# Point mutations in a two-helix minibinder against gamma-glutamylaminecyclotransferase

The surface covered by this binder is a mixed one. Part of it is greasy and aromatic, part is a polar loop, and much of its border carries charge, mostly positive. It belongs to gamma-glutamylaminecyclotransferase from Neopterygii, and the binder is a 64-residue minibinder that lays two long helices across it. The structures and outcomes described here are all computed: a predicted model of the complex, not an assay, decided how each mutant was judged.

Target: MRRLFPTTLGIFSFLLPATQMTHIFVYGTLKKGQPNHYRMLDSTKGNAKFLGCARTVEKYPLVIADKHNIPFLLNVPGEGQRVQGEIYSVDDPMLKFLDWFESCPQMYQRTQVLLEVEEWVGEGEGTPQVGGTTDAFVYSTTTYKPEWLQYPTFESYDAYGDHGLQYVTREDRGSD

Starting design: SERERRRRELQRRFEEAEREYQERLEELRRSNDDDEAREARDELQSEYFDRLYELREAVQENER

Co-folded model of the target and the binder:
């Protein structure tokens, strides 16, 4: 009868596994050319696809802090500068790895951020226009030392930049 | 595996650190909102960050 076909087909359509893809904005060591970018490319952790470049609509303090010169985006909107970074589409395994790698939620929290698109190479429905806005998640923190609010802020992070605050990789820390 | 056992141990330590921080923060929230109370909250948050940072170093080592 007619009821069997539509119901079965409709149930299968709604029950088909949906690949969950999350848009993540990275501003620090995970960006292209930065020390931890290779983790975004590690297919044993999951999948991440570069979508484009963007800048936060709101200002945030991006500081370099602690003894290993780690970039922190402080979740203090309206202070600091508009922050440049990259947007990735990540699957659920990669998202779980990134949460673990970023010590989320205790050290960093994964929060939503509104971005102005500066470059887009992603494809498919919902492609934002350059100069338009899009939402993504970012690893920012409210768990920061209060004195960091007085630190210099940056628009863009470069671990190898001319600021005198060189990032120290895990291997280099262990070698003296 | 040893790697997964350490991951679960570190996750528990992160959660314990957070629980202890929130308990102390709640106690401080009940005090007066004066300079001394604000300094105590700032010190507590700095101590919490340092504890989390040491745990993060262990995470980084576990993910080499």

In the starting model, helix 1 of the binder met the target's W100 through R7, L10 and Q11, and reached S103 and Q106 through F14 and E18. Helix 2 made the broader contact. Its F49, L52 and Y53 covered a patch that included the target's F72, I70 and M107, while E57, E61 and E63 paired with the target's R173, R170 and K45. Mutations were tried one at a time on the best design so far, and a mutation was carried forward only if the mutant was predicted to be better.

1. The first mutant carried R7F. R7 sits near the start of helix 1, where its side chain lay against the target's W100. Now, when it comes to R7F, binding to the target was predicted to get much worse. The new phenylalanine still touched W100, but the binder's L10 and Q11 no longer did, and E18 lost its hydrogen bond to the target's Q106. A likely reason is the loss of arginine's positive charge, which can interact favorably with an aromatic ring.

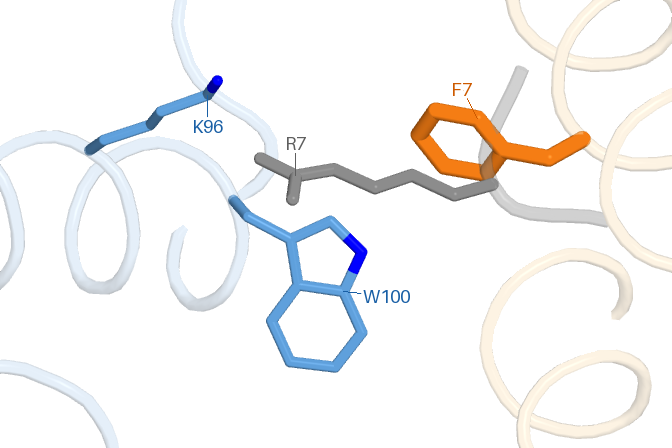
Close-up of R7F, with the old side chain gray, the new one orange and the target's K96 and W100 blue. Here and below, any dashes link polar atoms that lie close in one sampled model; the text follows the consensus of the predictions, so the two can differ.

2. The next mutation, E63D, fell near the end of helix 2. E63 formed a salt bridge with the target's K45, hydrogen-bonded to W100 and lay against F97 and W100, while its backbone hydrogen-bonded to R39. With E63D, the association of this binder with the target seemed to deteriorate in the prediction. Aspartate kept only the hydrogen bond to W100. It has the same charge on a shorter side chain, so it probably could not reach K45 as well.

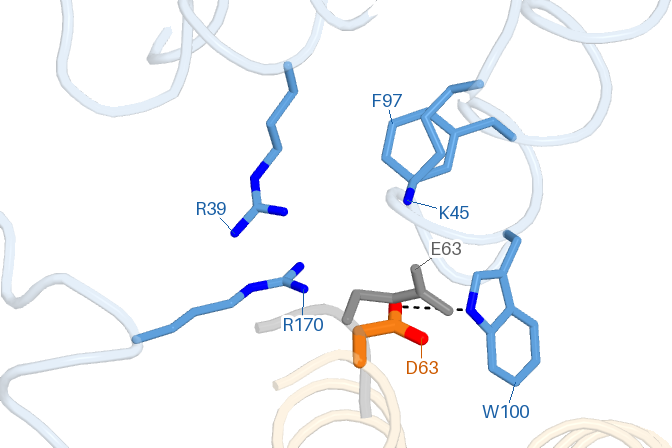
Close-up of E63D, with the target's R39, K45, F97, W100 and R170.

3. F49L changed a residue in the middle of helix 2. F49 nestled among the target's F72, M107, K145 and W148. F49L, compared with the best design so far, was predicted to reduce affinity for the target sharply. The leucine touched T143, Y144 and K145 instead, losing F72, M107 and W148. The binder's Y53 moved onto F72 and W148 but gave up its hydrogen bond to H68. The smaller side chain, lacking an aromatic ring, probably filled this greasy patch less well.

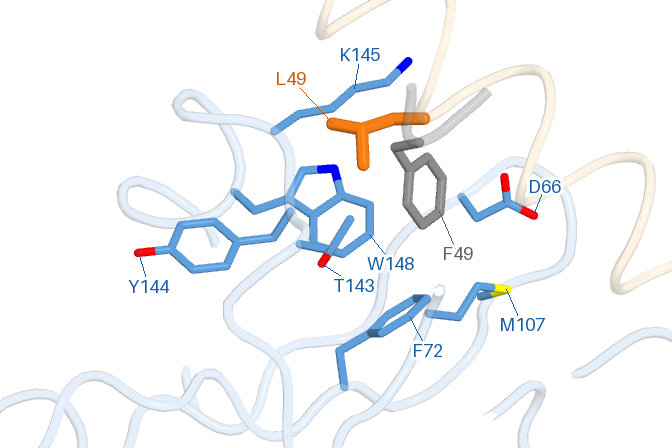
Close-up of F49L, with the target's D66, F72, M107, T143, Y144, K145 and W148.

4. In Y53F, a single hydroxyl group was removed from helix 2. Y53 hydrogen-bonded to the target's H68 and also touched D66, I70 and M107. Now, when it comes to Y53F, binding to the target was predicted to stay about where it was, and the mutation was not adopted. The phenylalanine kept its contacts with H68, I70 and M107, but lost the hydrogen bond and the contact with D66. The ring's nonpolar contacts may matter more here than the hydroxyl.

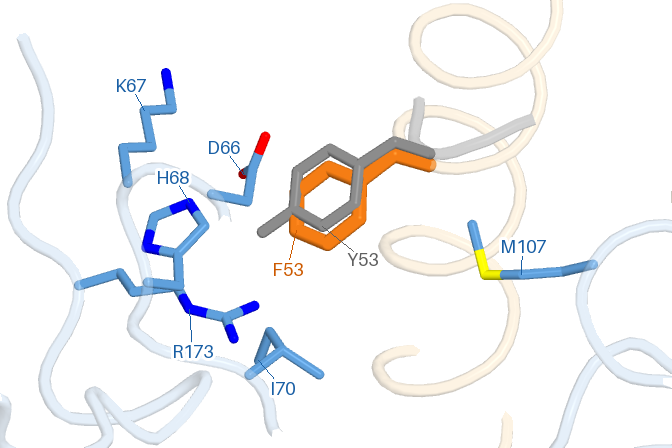
Close-up of Y53F, with the target's D66, K67, H68, I70, M107 and R173.

5. F49I returned to the central phenylalanine of helix 2, which still met the target's F72, M107, K145 and W148. With F49I, the association of this binder with the target seemed to deteriorate, according to the model. Isoleucine held on to K145 and W148 and picked up T143 and Y144, but F72 and M107 were lost from its contacts, as they had been with leucine. Again the likely cause is a smaller side chain without a ring.

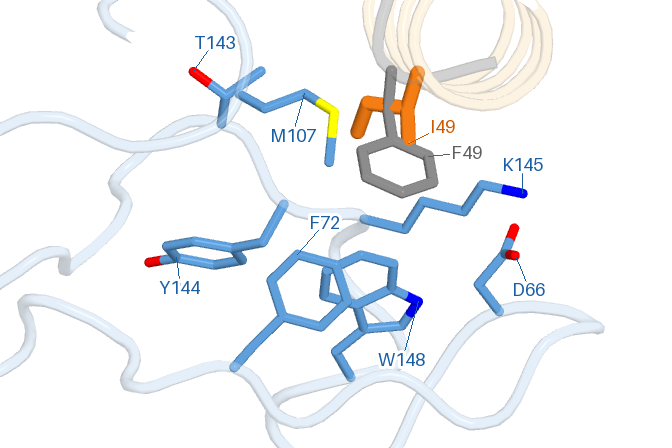
Close-up of F49I, with the target's D66, F72, M107, T143, Y144, K145 and W148.

6. L52R placed a charge on helix 2 where L52 had rested against the target's Q106 and M107. L52R, compared with the best design so far, was predicted to reduce affinity for the target by a wide margin. The arginine side chain hydrogen-bonded to the backbone of Q106 but no longer touched M107. On helix 1, the binder's R7, L10 and Q11 all came away from W100. A long, charged side chain is probably a poor replacement for a compact, nonpolar one beside a methionine.

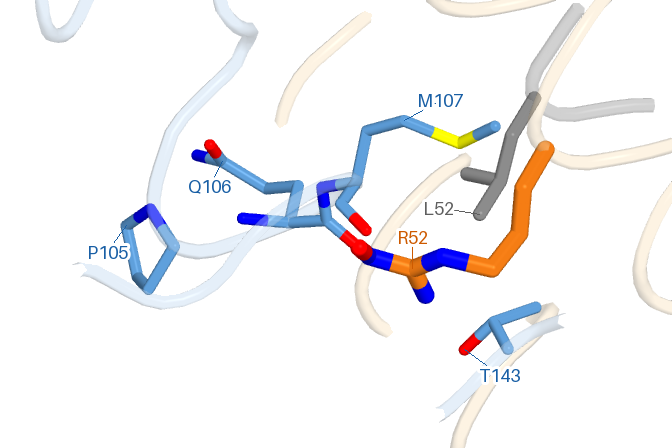
Close-up of L52R, with the target's P105, Q106, M107 and T143.

7. R7Y tested a second aromatic residue at the start of helix 1, in place of the arginine lying against the target's W100. Now, when it comes to R7Y, binding to the target was predicted to get much worse. Tyrosine still met W100, yet the binder's L10 and Q11 lost their contacts with it, just as they had in R7F. Tyrosine's hydroxyl does not replace arginine's positive charge, which is the feature both mutants lacked.

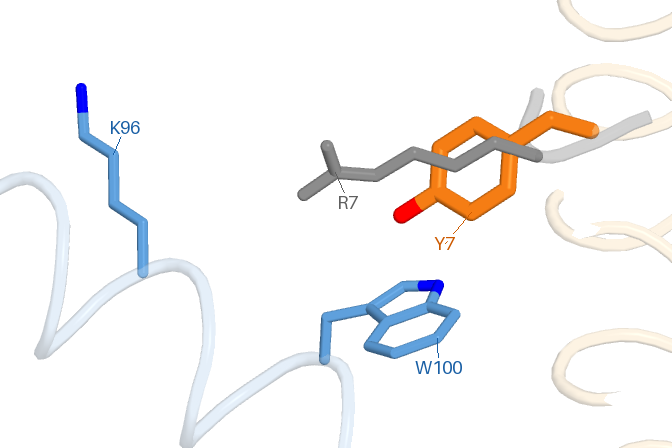
Close-up of R7Y, with the target's K96 and W100.

8. L10I swapped one nonpolar residue for another of the same size on helix 1. L10 touched the target's W100. With L10I, the association of this binder with the target seemed to improve in the prediction, and the mutation was carried forward. The isoleucine touched W100 as the leucine had. Elsewhere, the binder's N62 gained contact with W100 and R56 with I70. These small gains fit the result, but the contacts at position 10 itself do not explain it.

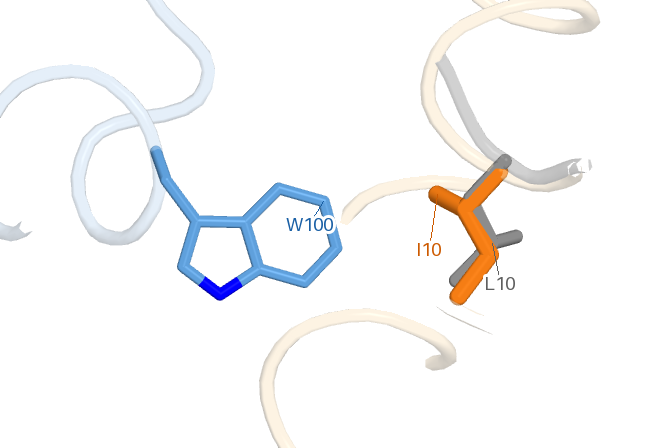
Close-up of L10I, with the target's W100.

9. R7Y was then tried again, this time on the design containing I10. R7 still lay against the target's W100. R7Y, compared with the best design so far, was predicted to reduce affinity for the target strongly. This time the tyrosine made only marginal contact with W100, and the binder's I10 and Q11 lost the tryptophan altogether. A new hydrogen bond from Q11 to Q106 did not make up for this. The missing positive charge remains the simplest explanation, and the change at position 10 did not remove the need for it.

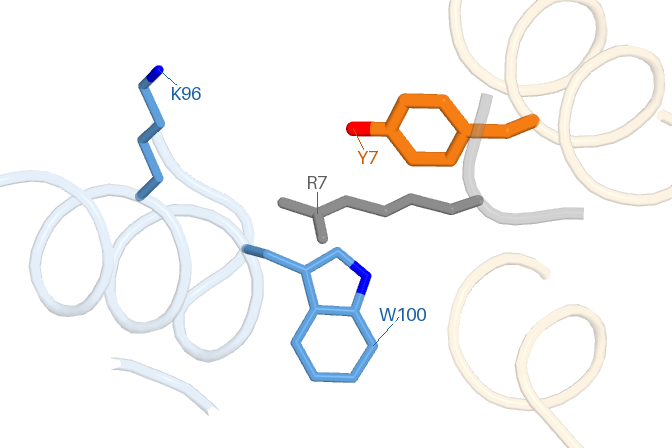
Close-up of R7Y in the design containing I10, with the target's K96 and W100.

10. F49M put a flexible, unbranched side chain in place of F49, which in this design touched the target's D66, F72, M107, K145 and W148. Now, when it comes to F49M, binding to the target was predicted to get worse. Methionine met only T143 and K145. The binder's Y53 also lost its contacts with H68, including the hydrogen bond. Like leucine and isoleucine, methionine is nonpolar but has no aromatic ring, which suggests that greasiness alone is not enough here.

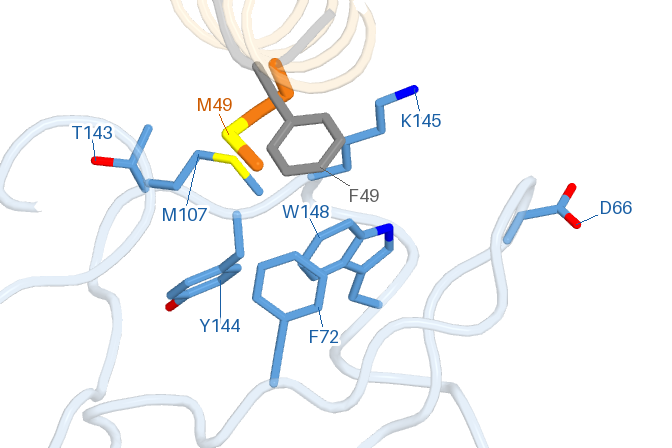
Close-up of F49M, with the target's D66, F72, M107, T143, Y144, K145 and W148.

11. Y53L removed both the ring and the hydroxyl at position 53. In this design Y53 touched the target's D66, H68 and I70 and hydrogen-bonded to H68. With Y53L, the association of this binder with the target seemed to improve in the model, and the mutation joined L10I in the best design so far. The leucine met D66 and M107 and gave up H68 and I70, while the binder's F49 gained T143 and Y144 and lost K145. Leucine is well suited to a nonpolar neighbor such as M107, and the lost hydrogen bond was apparently dispensable, as Y53F had hinted.

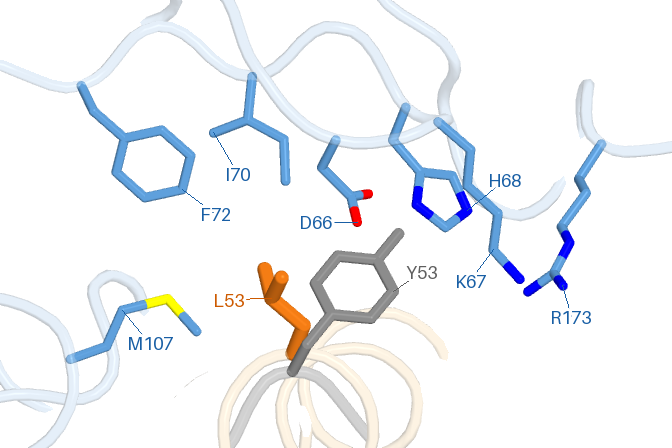
Close-up of Y53L, with the target's D66, K67, H68, I70, F72, M107 and R173.

12. Q60H changed a residue late in helix 2, where Q60 lay against the target's R170. Q60H, compared with the best design so far, was predicted to preserve affinity for the target, and it was not adopted. The histidine touched F101 instead of R170. The binder's Q45 lost its side-chain hydrogen bond to the backbone of T142. One contact had largely been traded for another, which may be why little changed.

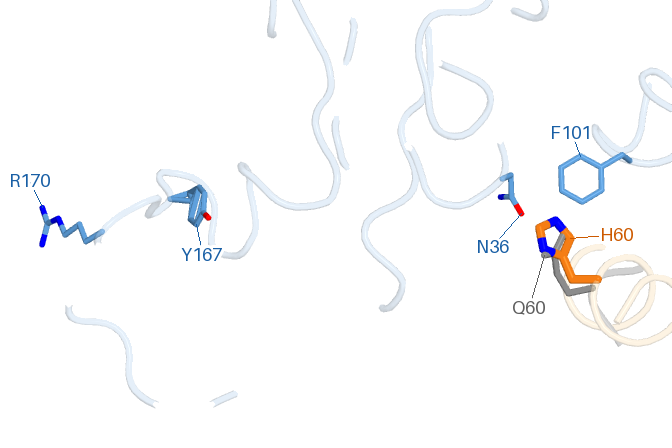
Close-up of Q60H, with the target's N36, F101, Y167 and R170.

13. R7L tested an aliphatic residue at position 7, where the arginine met the target's W100. Now, when it comes to R7L, binding to the target was predicted to get much worse. Leucine still touched W100, but the binder's I10 and Q11 did not, and R56 lost I70. Phenylalanine, tyrosine and leucine differ in shape and polarity, but all three lack arginine's charge, so that charge is the likeliest thing missed.

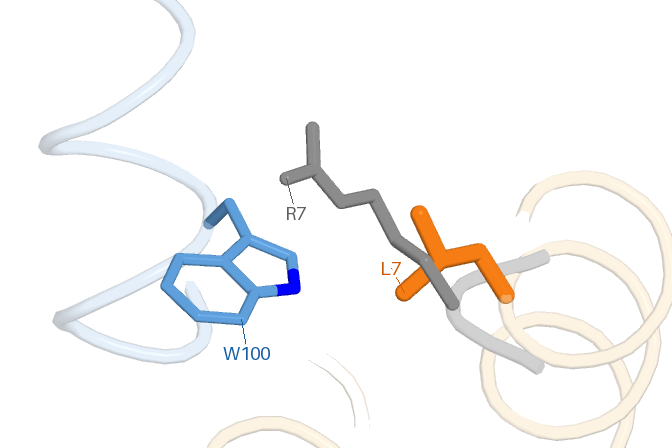
Close-up of R7L, with the target's W100.

14. R64K exchanged one positive residue for another at the binder's last position, in a loop, where R64 touched the target's R170. With R64K, the association of this binder with the target seemed to hold in the prediction, and the arginine was kept. The lysine made no lasting contact with the target, and the binder's R56 lost a hydrogen bond to Y167. Since R64 and R170 carry like charges, their contact was probably worth little.

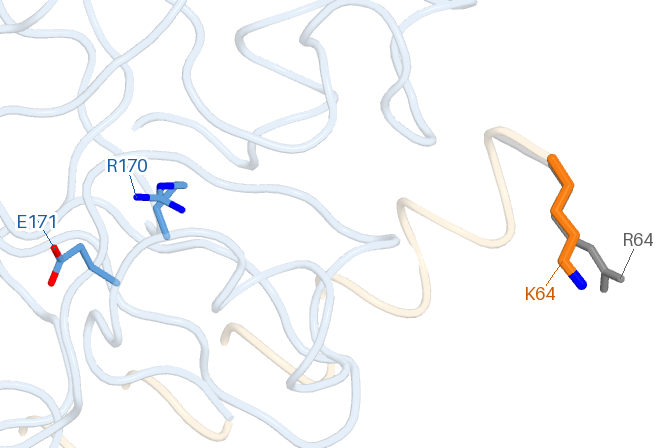
Close-up of R64K, with the target's R170 and E171.

15. S46M replaced a small polar residue on helix 2. S46 hydrogen-bonded to the target's E147. S46M, compared with the best design so far, was predicted to reduce affinity for the target. The methionine only grazed K145, P146 and E147, and the binder's Q45 lost its hydrogen bond to the backbone of T142. Methionine cannot replace serine's hydrogen bond to an acidic residue, which probably contributed to the loss.

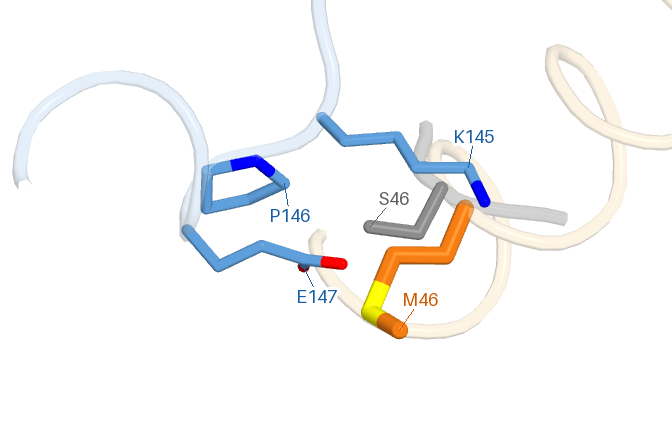
Close-up of S46M, with the target's K145, P146 and E147.

16. E15L exchanged a charged residue on helix 1 for a nonpolar one. E15 had only a fleeting contact with the target's Q106. Now, when it comes to E15L, binding to the target was predicted to stay about where it was, and the mutation was left out. The leucine touched Q106 just as lightly. A side chain with so little contact probably has little influence on the interface.

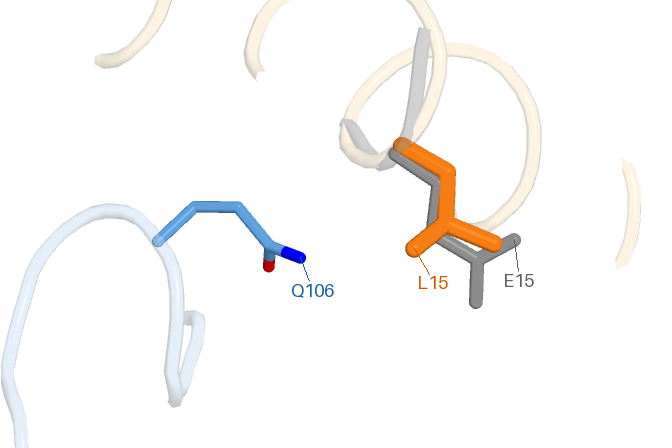
Close-up of E15L, with the target's Q106.

17. Y48W enlarged an aromatic residue on helix 2. Y48 lay against the target's T143. With Y48W, the association of this binder with the target seemed to deteriorate in the model. The tryptophan left T143 for Q106, and the binder's Q45 again lost its hydrogen bond to the backbone of T142. That loss alone is a weak explanation, because Q60H shared it without a clear penalty. The bulkier ring may simply have fitted less well beside T143.

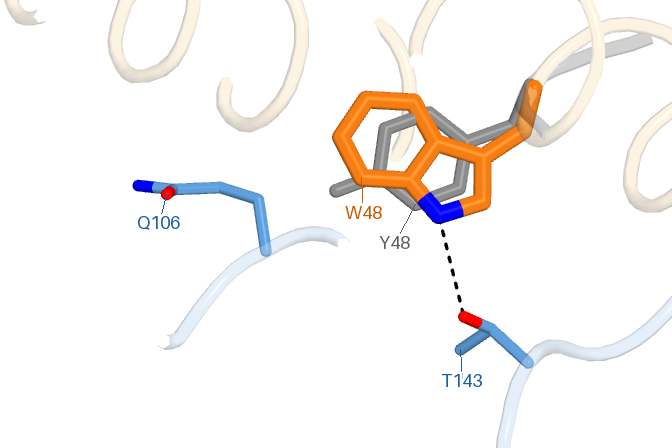
Close-up of Y48W, with the target's Q106 and T143.

18. E15A cut the side chain at position 15 down to a single methyl group. E15 still made only slight contact with the target's Q106. E15A, compared with the best design so far, was predicted to preserve affinity for the target, and it was not taken up. The alanine made the same slight contact. Together with E15L, this suggests that neither charge nor size matters much at this position.

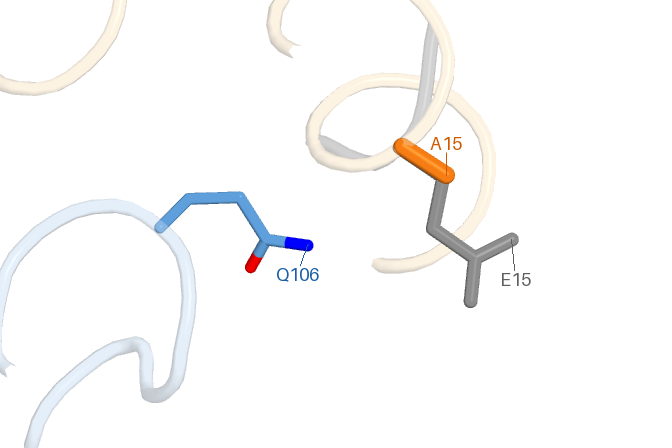
Close-up of E15A, with the target's Q106.

19. L52Y put a larger, more polar side chain at position 52 of helix 2, where L52 touched the target's Q106 and M107. Now, when it comes to L52Y, binding to the target was predicted to get much worse. The tyrosine touched the same two residues, but the binder's Y48 lost T143 and N62 lost W100. These contacts do not fully explain so large a drop. Tyrosine, like the arginine tried earlier, is bulkier and more polar than leucine, and this may be what the site tolerates poorly.

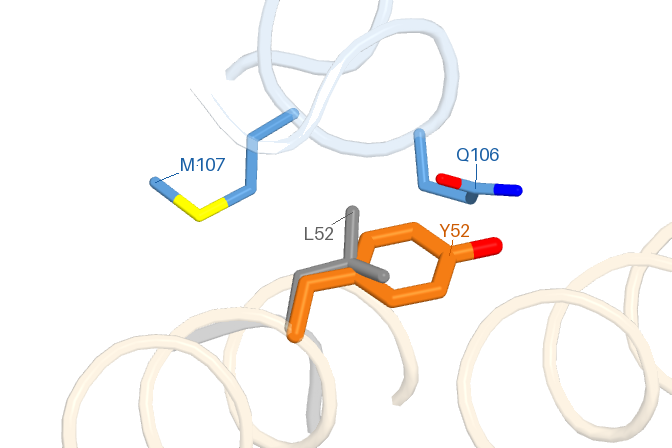
Close-up of L52Y, with the target's Q106 and M107.

The overall best design therefore carried two mutations, L10I and Y53L, and was predicted to bind better than the starting design.

Final design: SERERRRREIQRRFEEAEREYQERLEELRRSNDDDEAREARDELQSEYFDRLLELREAVQENER

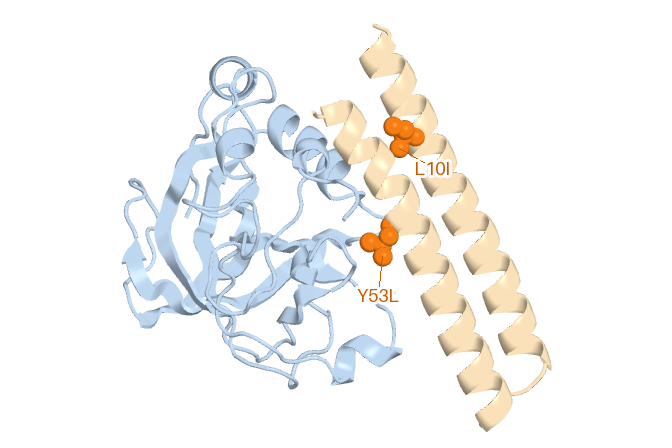
The whole final complex, with the target pale blue, the binder pale orange and the side chains that differ from the start shown as orange spheres.

What this target wants from a binder, as far as the predictions show, is a nonpolar center held in place by well-chosen charges. On helix 1, they favor a positively charged arginine at position 7 against the target's W100, since phenylalanine, tyrosine and leucine were all strongly disfavored there. Position 10 calls for a nonpolar side chain facing the same tryptophan, with isoleucine favored over leucine for reasons the contacts leave unclear.

On helix 2, position 49 favors the aromatic ring of phenylalanine among F72, M107 and W148, as leucine, isoleucine and methionine all fell short. Position 52 favors a compact leucine beside Q106 and M107, and both arginine and tyrosine are best avoided. Position 53 favors leucine over tyrosine, and its hydrogen bond to H68 appears expendable. Position 63 favors glutamate, long enough to pair with K45, over the shorter aspartate. Serine at 46 and tyrosine at 48 were each preferred to the one larger replacement tried, which is thinner evidence.

Positions 15, 60 and 64 tolerated the few changes tested, so they offer some freedom for other design needs. The salt bridges from D50, E57 and E61 to the target's positive residues make chemical sense, but those positions were never varied, so their importance remains an expectation.